User: A serine flanked by an aspartate and a methionine marks this site on a bacterial carrier domain-containing protein. How does a 76-residue minibinder sit against it?

Target: MRMNETSGTTHARDSMADTALRRSLAEALGLDEARVAAFDAQTPLFGALPELDSMAVATLLTDLEDRLSIIIDDDDIDMESFETFGGLHTLLARKLDAKLG

Starting binder: PSAEEVLRELDRLAALYIRELEEGVDPREVRRRAEERIAELRRPAAVFGPAAKREIFFAIIRVFLPVEKAVRRAAQ

Predicted structure:
Amino acid sequence: MRMNETSGTTHARDSMADTALRRSLAEALGLDEARVAAFDAQTPLFGALPELDSMAVATLLTDLEDRLSIIIDDDDIDMESFETFGGLHTLLARKLDAKLG
Amino acid sequence: PSAEEVLRELDRLAALYIRELEEGVDPREVRRRAEERIAELRRPAAVFGPAAKREIFFAIIRVFLPVEKAVRRAAQ
């Protein structure tokens, strides 16, 4: 009878955020897919990626809004969210949690 | 121009573009002008130190984000 042993919702949202973020970095910023696959939570973003200029970030956030059906507001933009890959993942996971409930 | 002058200009532009969007200016035209103006500001900013470049990076995001959202909304 035990069909679902995975306590799924938070893990599924983390996986959705991770997949969308990596796809958007590769597609919206043109980063190499193998390079993006190697990113981890500590991978620096600001200052480490010349492709991540401020216009590219605005496009990235709009693309992520579309992929995840979330809203990212000006109040969500802060330095800590873009310090590392993990910071941006956390922002997306938080917005997904707020959307779903 | 100094980093402080660039940051003040970016704050002015963010407020200006939001006002233009509220007044019904075509968001694609606002985005085009923002892109041109930001490109002009990037040249003097290239020689600033890391802390100033970081502040300018986030100020530019705040300029573009409402404009990109308005462009997306208009495309619906």

Model: That serine is target Ser54, and the binder's third helix covers it with Phe57, Ile60 and Ile61. Nearby the target offers nonpolar side chains, including Met55, Val57 and Met79, bordered by acidic ones. Every structure and binding outcome here is a prediction from a modeled interface, with nothing measured.

User: Suppose the first step introduces Arg54Tyr into the binder. What happens to binding?

Model: Predicted binding stays put. Binder Arg54, on helix 3, rests against target Phe46 and Met79 and forms a salt bridge with Glu83. Tyrosine keeps both nonpolar contacts and gives up the bridge, which suggests that the charge pair is dispensable. The starting design stays in place.

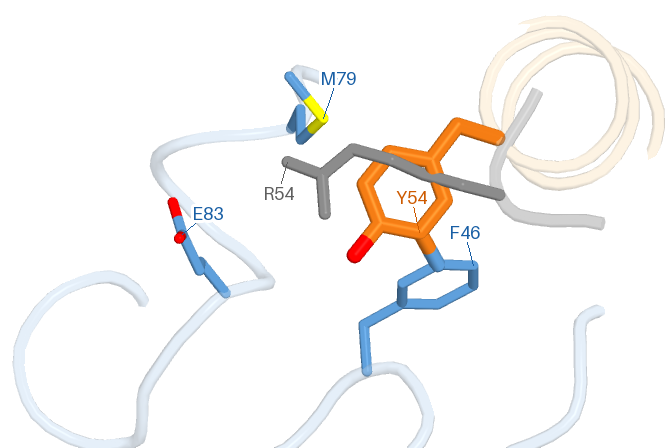
Arg54Tyr, with the old side chain in gray, the new one in orange, and target Phe46, Met79 and Glu83 in blue. The close-ups each come from a single predicted structure, whose polar contacts are dashed; the discussion ignores those that don't recur across predictions.

User: Is the variant with Ile61Lys and Phe64Asp predicted to bind less well than the starting design?

Model: Yes, far weaker binding is predicted. On helix 3, Ile61 lies against target Ser54 and Val57, and Phe64 against target Met55. The variant has no reliable modeled position on the target, so its contacts are unknown. Burying two charges on a largely nonpolar surface is probably costly, though neither change can be blamed alone. Both are dropped.

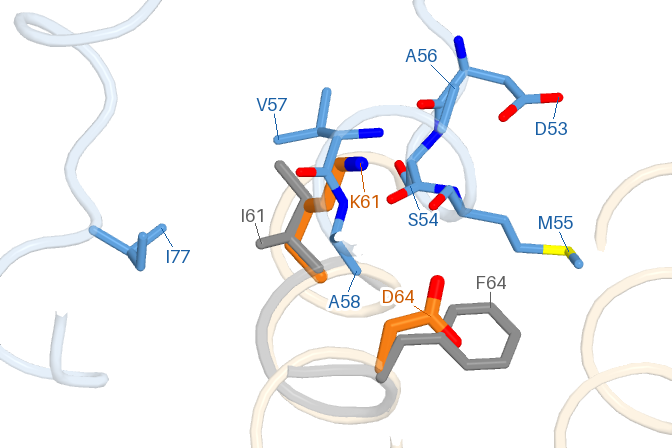
Ile61Lys and Phe64Asp laid onto the earlier design's pose, near target Ser54, Met55, Val57 and their neighbors.

User: Is Arg54Met an upgrade or a downgrade?

Model: Neither; it is predicted to be a sideways move. Like tyrosine, methionine touches target Phe46 and Met79 without pairing with Glu83. All three side chains offer a nonpolar stretch, which may be all this spot needs. The binder keeps Arg54.

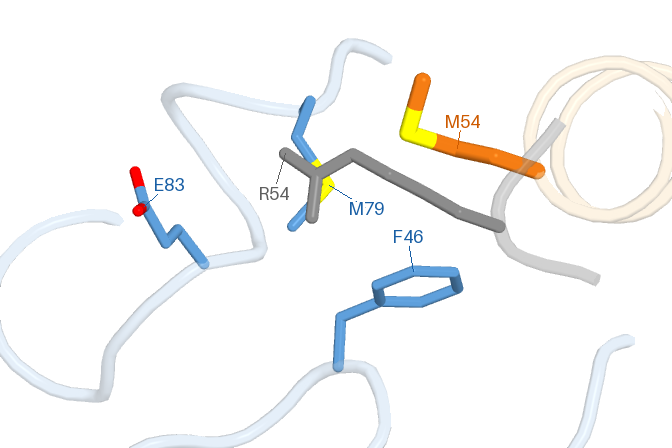
Arg54Met beside target Phe46, Met79 and Glu83.

User: Does Arg42Met strengthen binding?

Model: Yes, it strengthens predicted binding. Arg42, on binder helix 2, forms a salt bridge with target Asp53, whereas methionine makes no lasting contact. Binder Phe58 also gains a contact with target Asp78, but it does so in both neutral variants at position 54 too, so the contacts don't explain the gain. Met42 is carried forward.

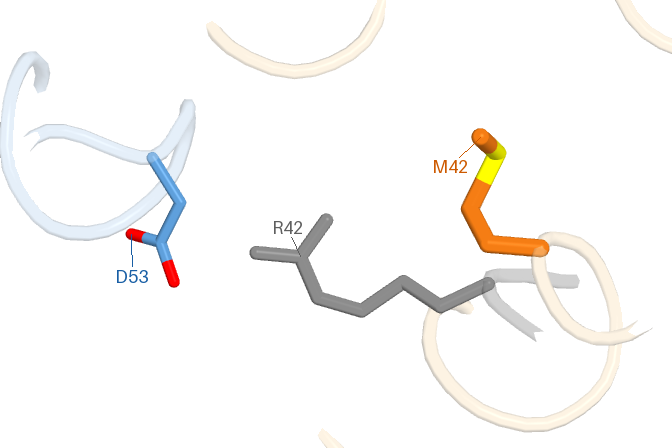
Arg42Met beside target Asp53.

User: What happens to binding if Ile18Arg and Glu68Val go in together?

Model: Predicted binding increases. On helix 1, Ile18 has no regular contact with the target, while arginine forms a salt bridge with target Asp74. On helix 3, valine keeps the glutamate's contact with target Ala58 and adds Thr62, and binder Leu65 now reaches Ala58 too. Adding a positive charge and removing a negative one could both suit this acidic target, so the credit can't be divided. Both changes join the best design so far.

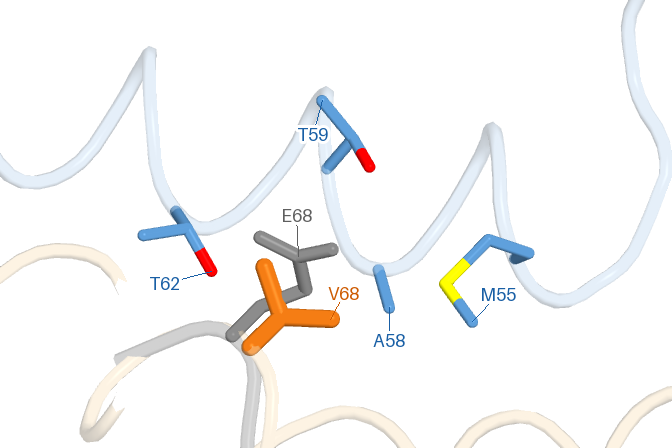
Glu68Val among target Met55, Ala58, Thr59 and Thr62.

User: Would one expect Ile60Glu to bind less well than the best design so far?

Model: No, one would expect better binding. Ile60, on helix 3, simply leans on target Ser54. Glutamate keeps that contact and adds a hydrogen bond to the serine. Binder Phe64 also settles against it, while the backbone hydrogen bond between binder Phe57 and the serine disappears. A polar partner for Ser54 plausibly accounts for the gain, and Glu60 is kept.

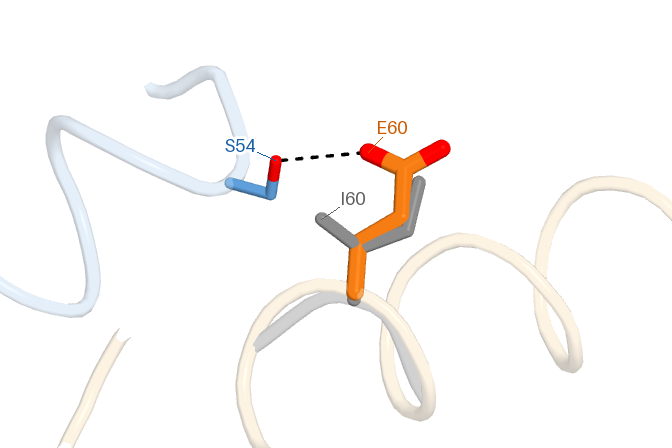
Ile60Glu beside target Ser54.

User: Is Glu60Gln then an upgrade or a downgrade?

Model: Neither, according to the prediction. Glutamine touches target Ser54 and hydrogen bonds to it just as glutamate does, suggesting that the bond matters more than the negative charge. Glu60 stays.

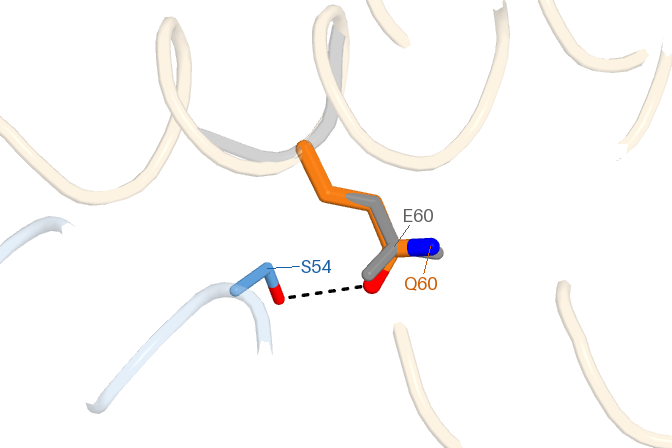
Glu60Gln beside target Ser54.

User: Does Arg18Gln make predicted binding stronger?

Model: No, computed binding stays about the same. Glutamine loses helix 1's salt bridge with target Asp74 and forms nothing in its place. That bridge therefore seems to add little, which points to Glu68Val as the likelier source of the earlier joint gain. Arg18 remains.

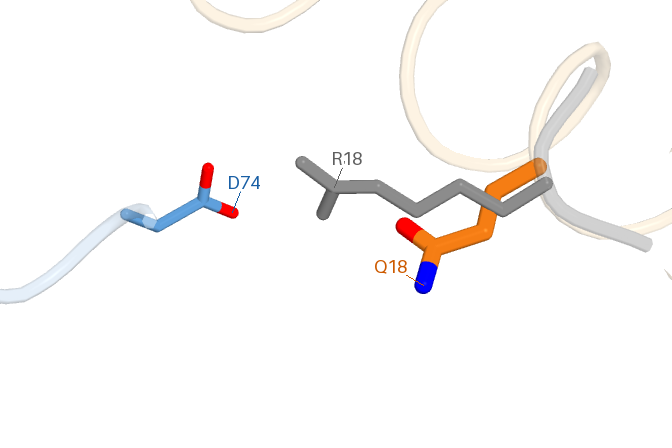
Arg18Gln beside target Asp74.

User: Say Leu65Lys is introduced. What happens to binding?

Model: Modeled binding holds level. Leu65, on helix 3, sits against target Ala58 and Leu61. Lysine keeps the Leu61 contact, pairs with target Glu65, and both touches target Ile72 and hydrogen bonds to its backbone. Meanwhile binder Lys69 loses its own bond to that backbone, so the lysines may be competing for the same partners. The binder retains Leu65.

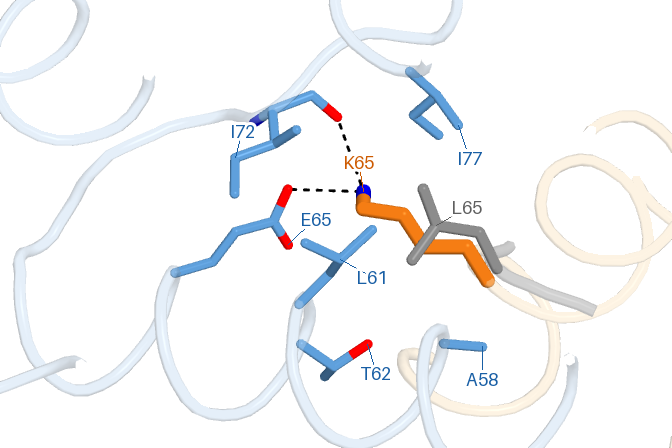
Leu65Lys among target Ala58, Leu61, Glu65, Ile72 and nearby residues.

User: Should one expect weaker binding from Lys69Arg?

Model: No, comparable binding is expected. At this helix 3 position, arginine preserves the salt bridge with target Glu65 and the hydrogen bond to the backbone of target Ile72. Some packing goes, including that against target Thr62, but either positive side chain appears to serve. Lys69 stays.

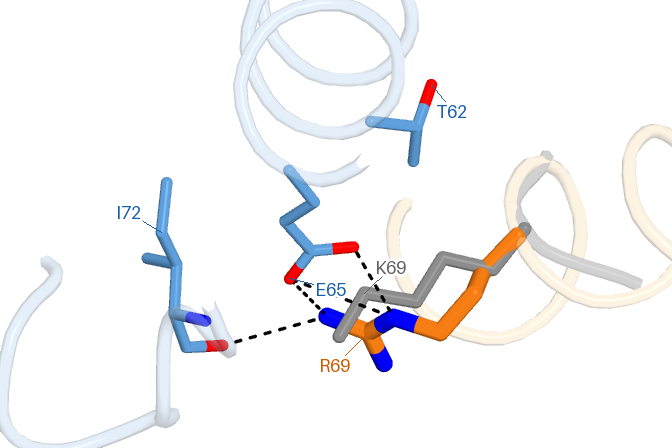
Lys69Arg beside target Thr62, Glu65 and Ile72.

User: Is Met42Arg together with Phe58Val an upgrade or a downgrade?

Model: A predicted upgrade. Phe58, on helix 3, spreads across target Ile77, Asp78, Met79 and Phe82, whereas valine touches only Met79. However, binder Ile61 now reaches target Phe82, and binder Arg62 rests on target Ile77, so the smaller side chain may let its neighbors approach. Arg42 returns with a different partner, hydrogen bonding to target Ser54 where it earlier paired with Asp53. This step doesn't separate the two changes, and both are carried forward.

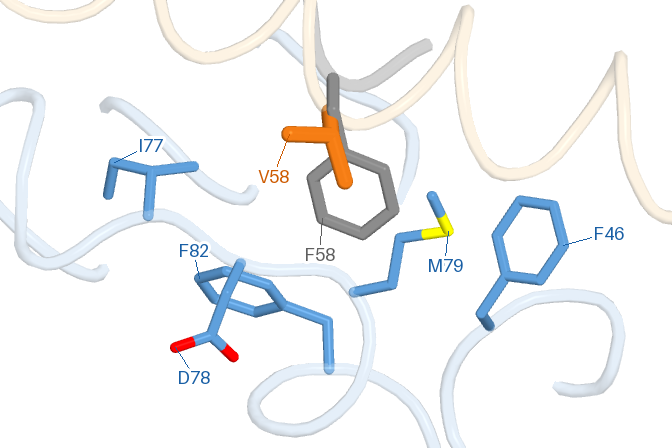
Phe58Val among target Phe46, Ile77, Asp78, Met79 and Phe82.

User: Does Val68Gln strengthen binding?

Model: No, predicted binding is about the same. Valine touches target Ala58 and Thr62, while glutamine touches target Met55 and Ala58 and hydrogen bonds to Thr59. Since two quite different neutral residues do equally well, the original glutamate's drawback may be its charge. Val68 is retained.

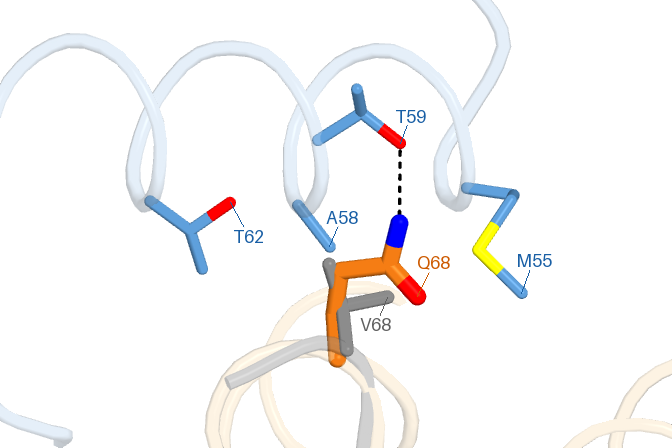
Val68Gln among target Met55, Ala58, Thr59 and Thr62.

User: With Pro1Met and Val58Leu introduced, what happens to binding?

Model: It is expected to stay put. Position 1, in the loop at the binder's start, has no persistent target contact with either residue. Leucine at 58 keeps target Met79 and adds Ile77 and Asp78, yet the extra contacts bring no evident benefit. Neither change is kept.

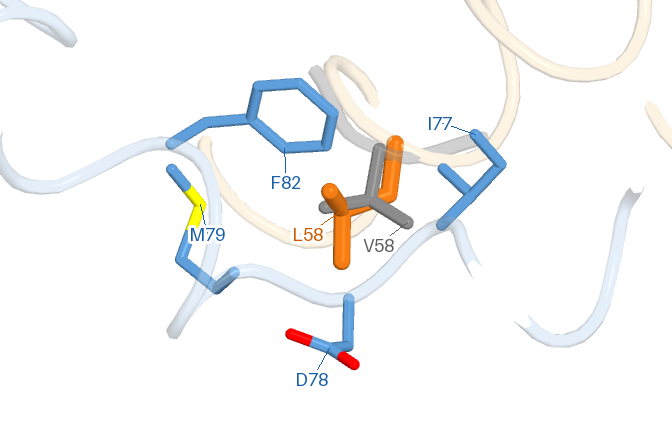
Val58Leu beside target Ile77, Asp78, Met79 and Phe82.

User: Is Arg42Ser expected to bind less well than the best design so far?

Model: No, similar binding is expected. Serine on helix 2 gives up the arginine's hydrogen bond to target Ser54 and finds no other partner. The bond thus looks optional, making Phe58Val the more probable reason for the gain it shares with Met42Arg. Arg42 stays.

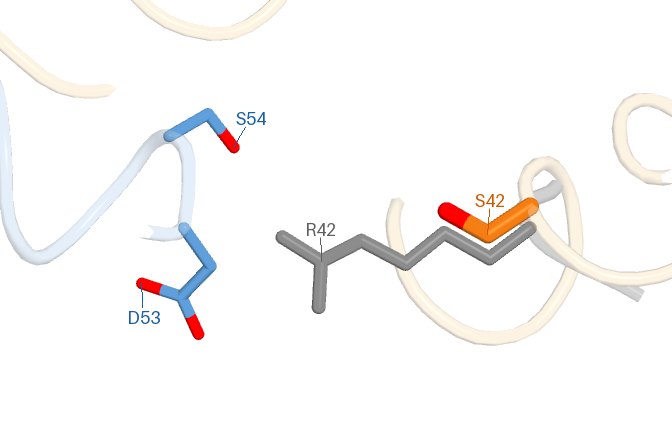
Arg42Ser beside target Asp53 and Ser54.

User: Is Val58Leu with Arg62Leu an upgrade or a downgrade?

Model: Neither; the prediction is a sideways move. Arg62, on helix 3, touches target Ile77 and hydrogen bonds to its backbone. Leucine's side chain cannot make that bond, but lies against target Asp74 and Ile77. At position 58, leucine trades target Met79 for Ile77 and Asp78, while binder Ile61 loses touch with Ile77. New packing may offset the losses. Val58 and Arg62 remain.

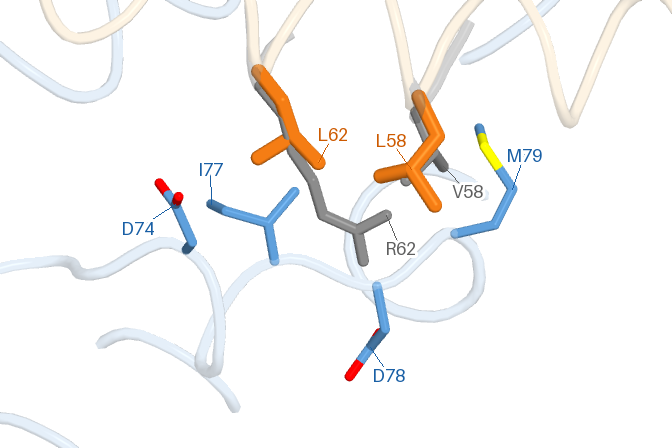
Val58Leu and Arg62Leu beside target Asp74, Ile77, Asp78 and Met79.

User: Do Arg18Gln and Lys69Asn together strengthen binding?

Model: No, predicted binding gets weaker. Gln18 again loses the bridge to target Asp74. Asn69 still touches target Thr62, but it replaces the salt bridge to target Glu65 with a hydrogen bond and no longer reaches the Ile72 backbone. Binder Val68 also slips off Thr62. Because Arg18Gln alone is neutral in an earlier design, the shorter, uncharged Asn69 is the likelier cause, though losing two positive charges at once may contribute. Both changes are dropped.

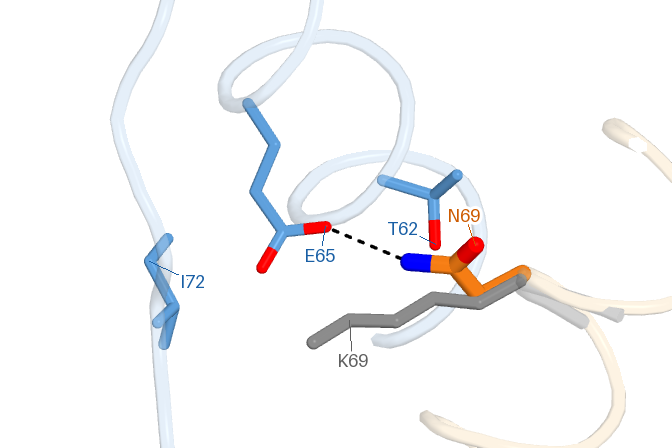
Lys69Asn beside target Thr62, Glu65 and Ile72.

User: Which design comes out best overall?

Model: The one carrying Ile18Arg, Phe58Val, Ile60Glu and Glu68Val, with position 42 back at its starting arginine. It is predicted to bind far better than the starting design, and its interface is modeled with confidence.

Best design: PSAEEVLRELDRLAALYRRELEEGVDPREVRRRAEERIAELRRPAAVFGPAAKREIFVAEIRVFLPVVKAVRRAAQ

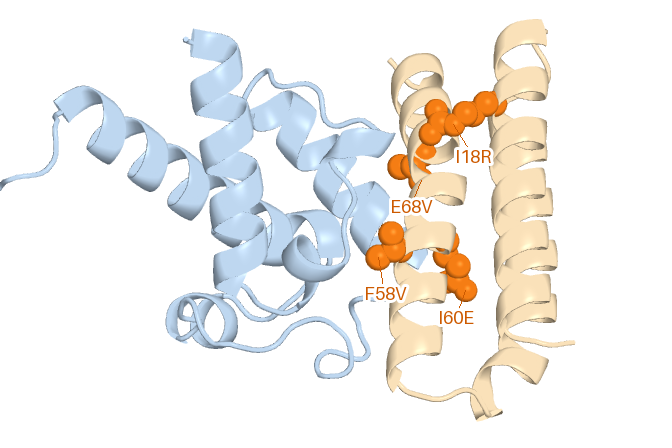
The whole final complex, with the target in pale blue, the binder in pale orange, and side chains that differ from the start as orange spheres.

User: What does this target want from a binder?

Model: The predictions favor an interface carried by helix 3, with a nonpolar center. Binder Phe57, Ile61, Phe64 and Leu65 cover target Ser54 and the surface formed by Phe46, Met55, Val57, Leu61, Ile77 and Phe82. Beside that center, they favor a hydrogen bonding partner for the serine at binder position 60, either glutamate or glutamine. Less directly, they point to valine or leucine over phenylalanine at 58, and to an uncharged residue at 68.

Toward the end of the helix, a long positive side chain at 69, lysine or arginine, reaches both target Glu65 and the Ile72 backbone. Binder Arg72 pairs with target Asp63 and Asp66, though no step tests it. Other salt bridges seem to matter less, since binder positions 18, 42 and 54 each tolerate losing their arginine.

The predictions argue most strongly against placing charges at 61 and 64 together. More tentatively, they discourage a short neutral residue at 69, an acid at 68 and a bulky ring at 58.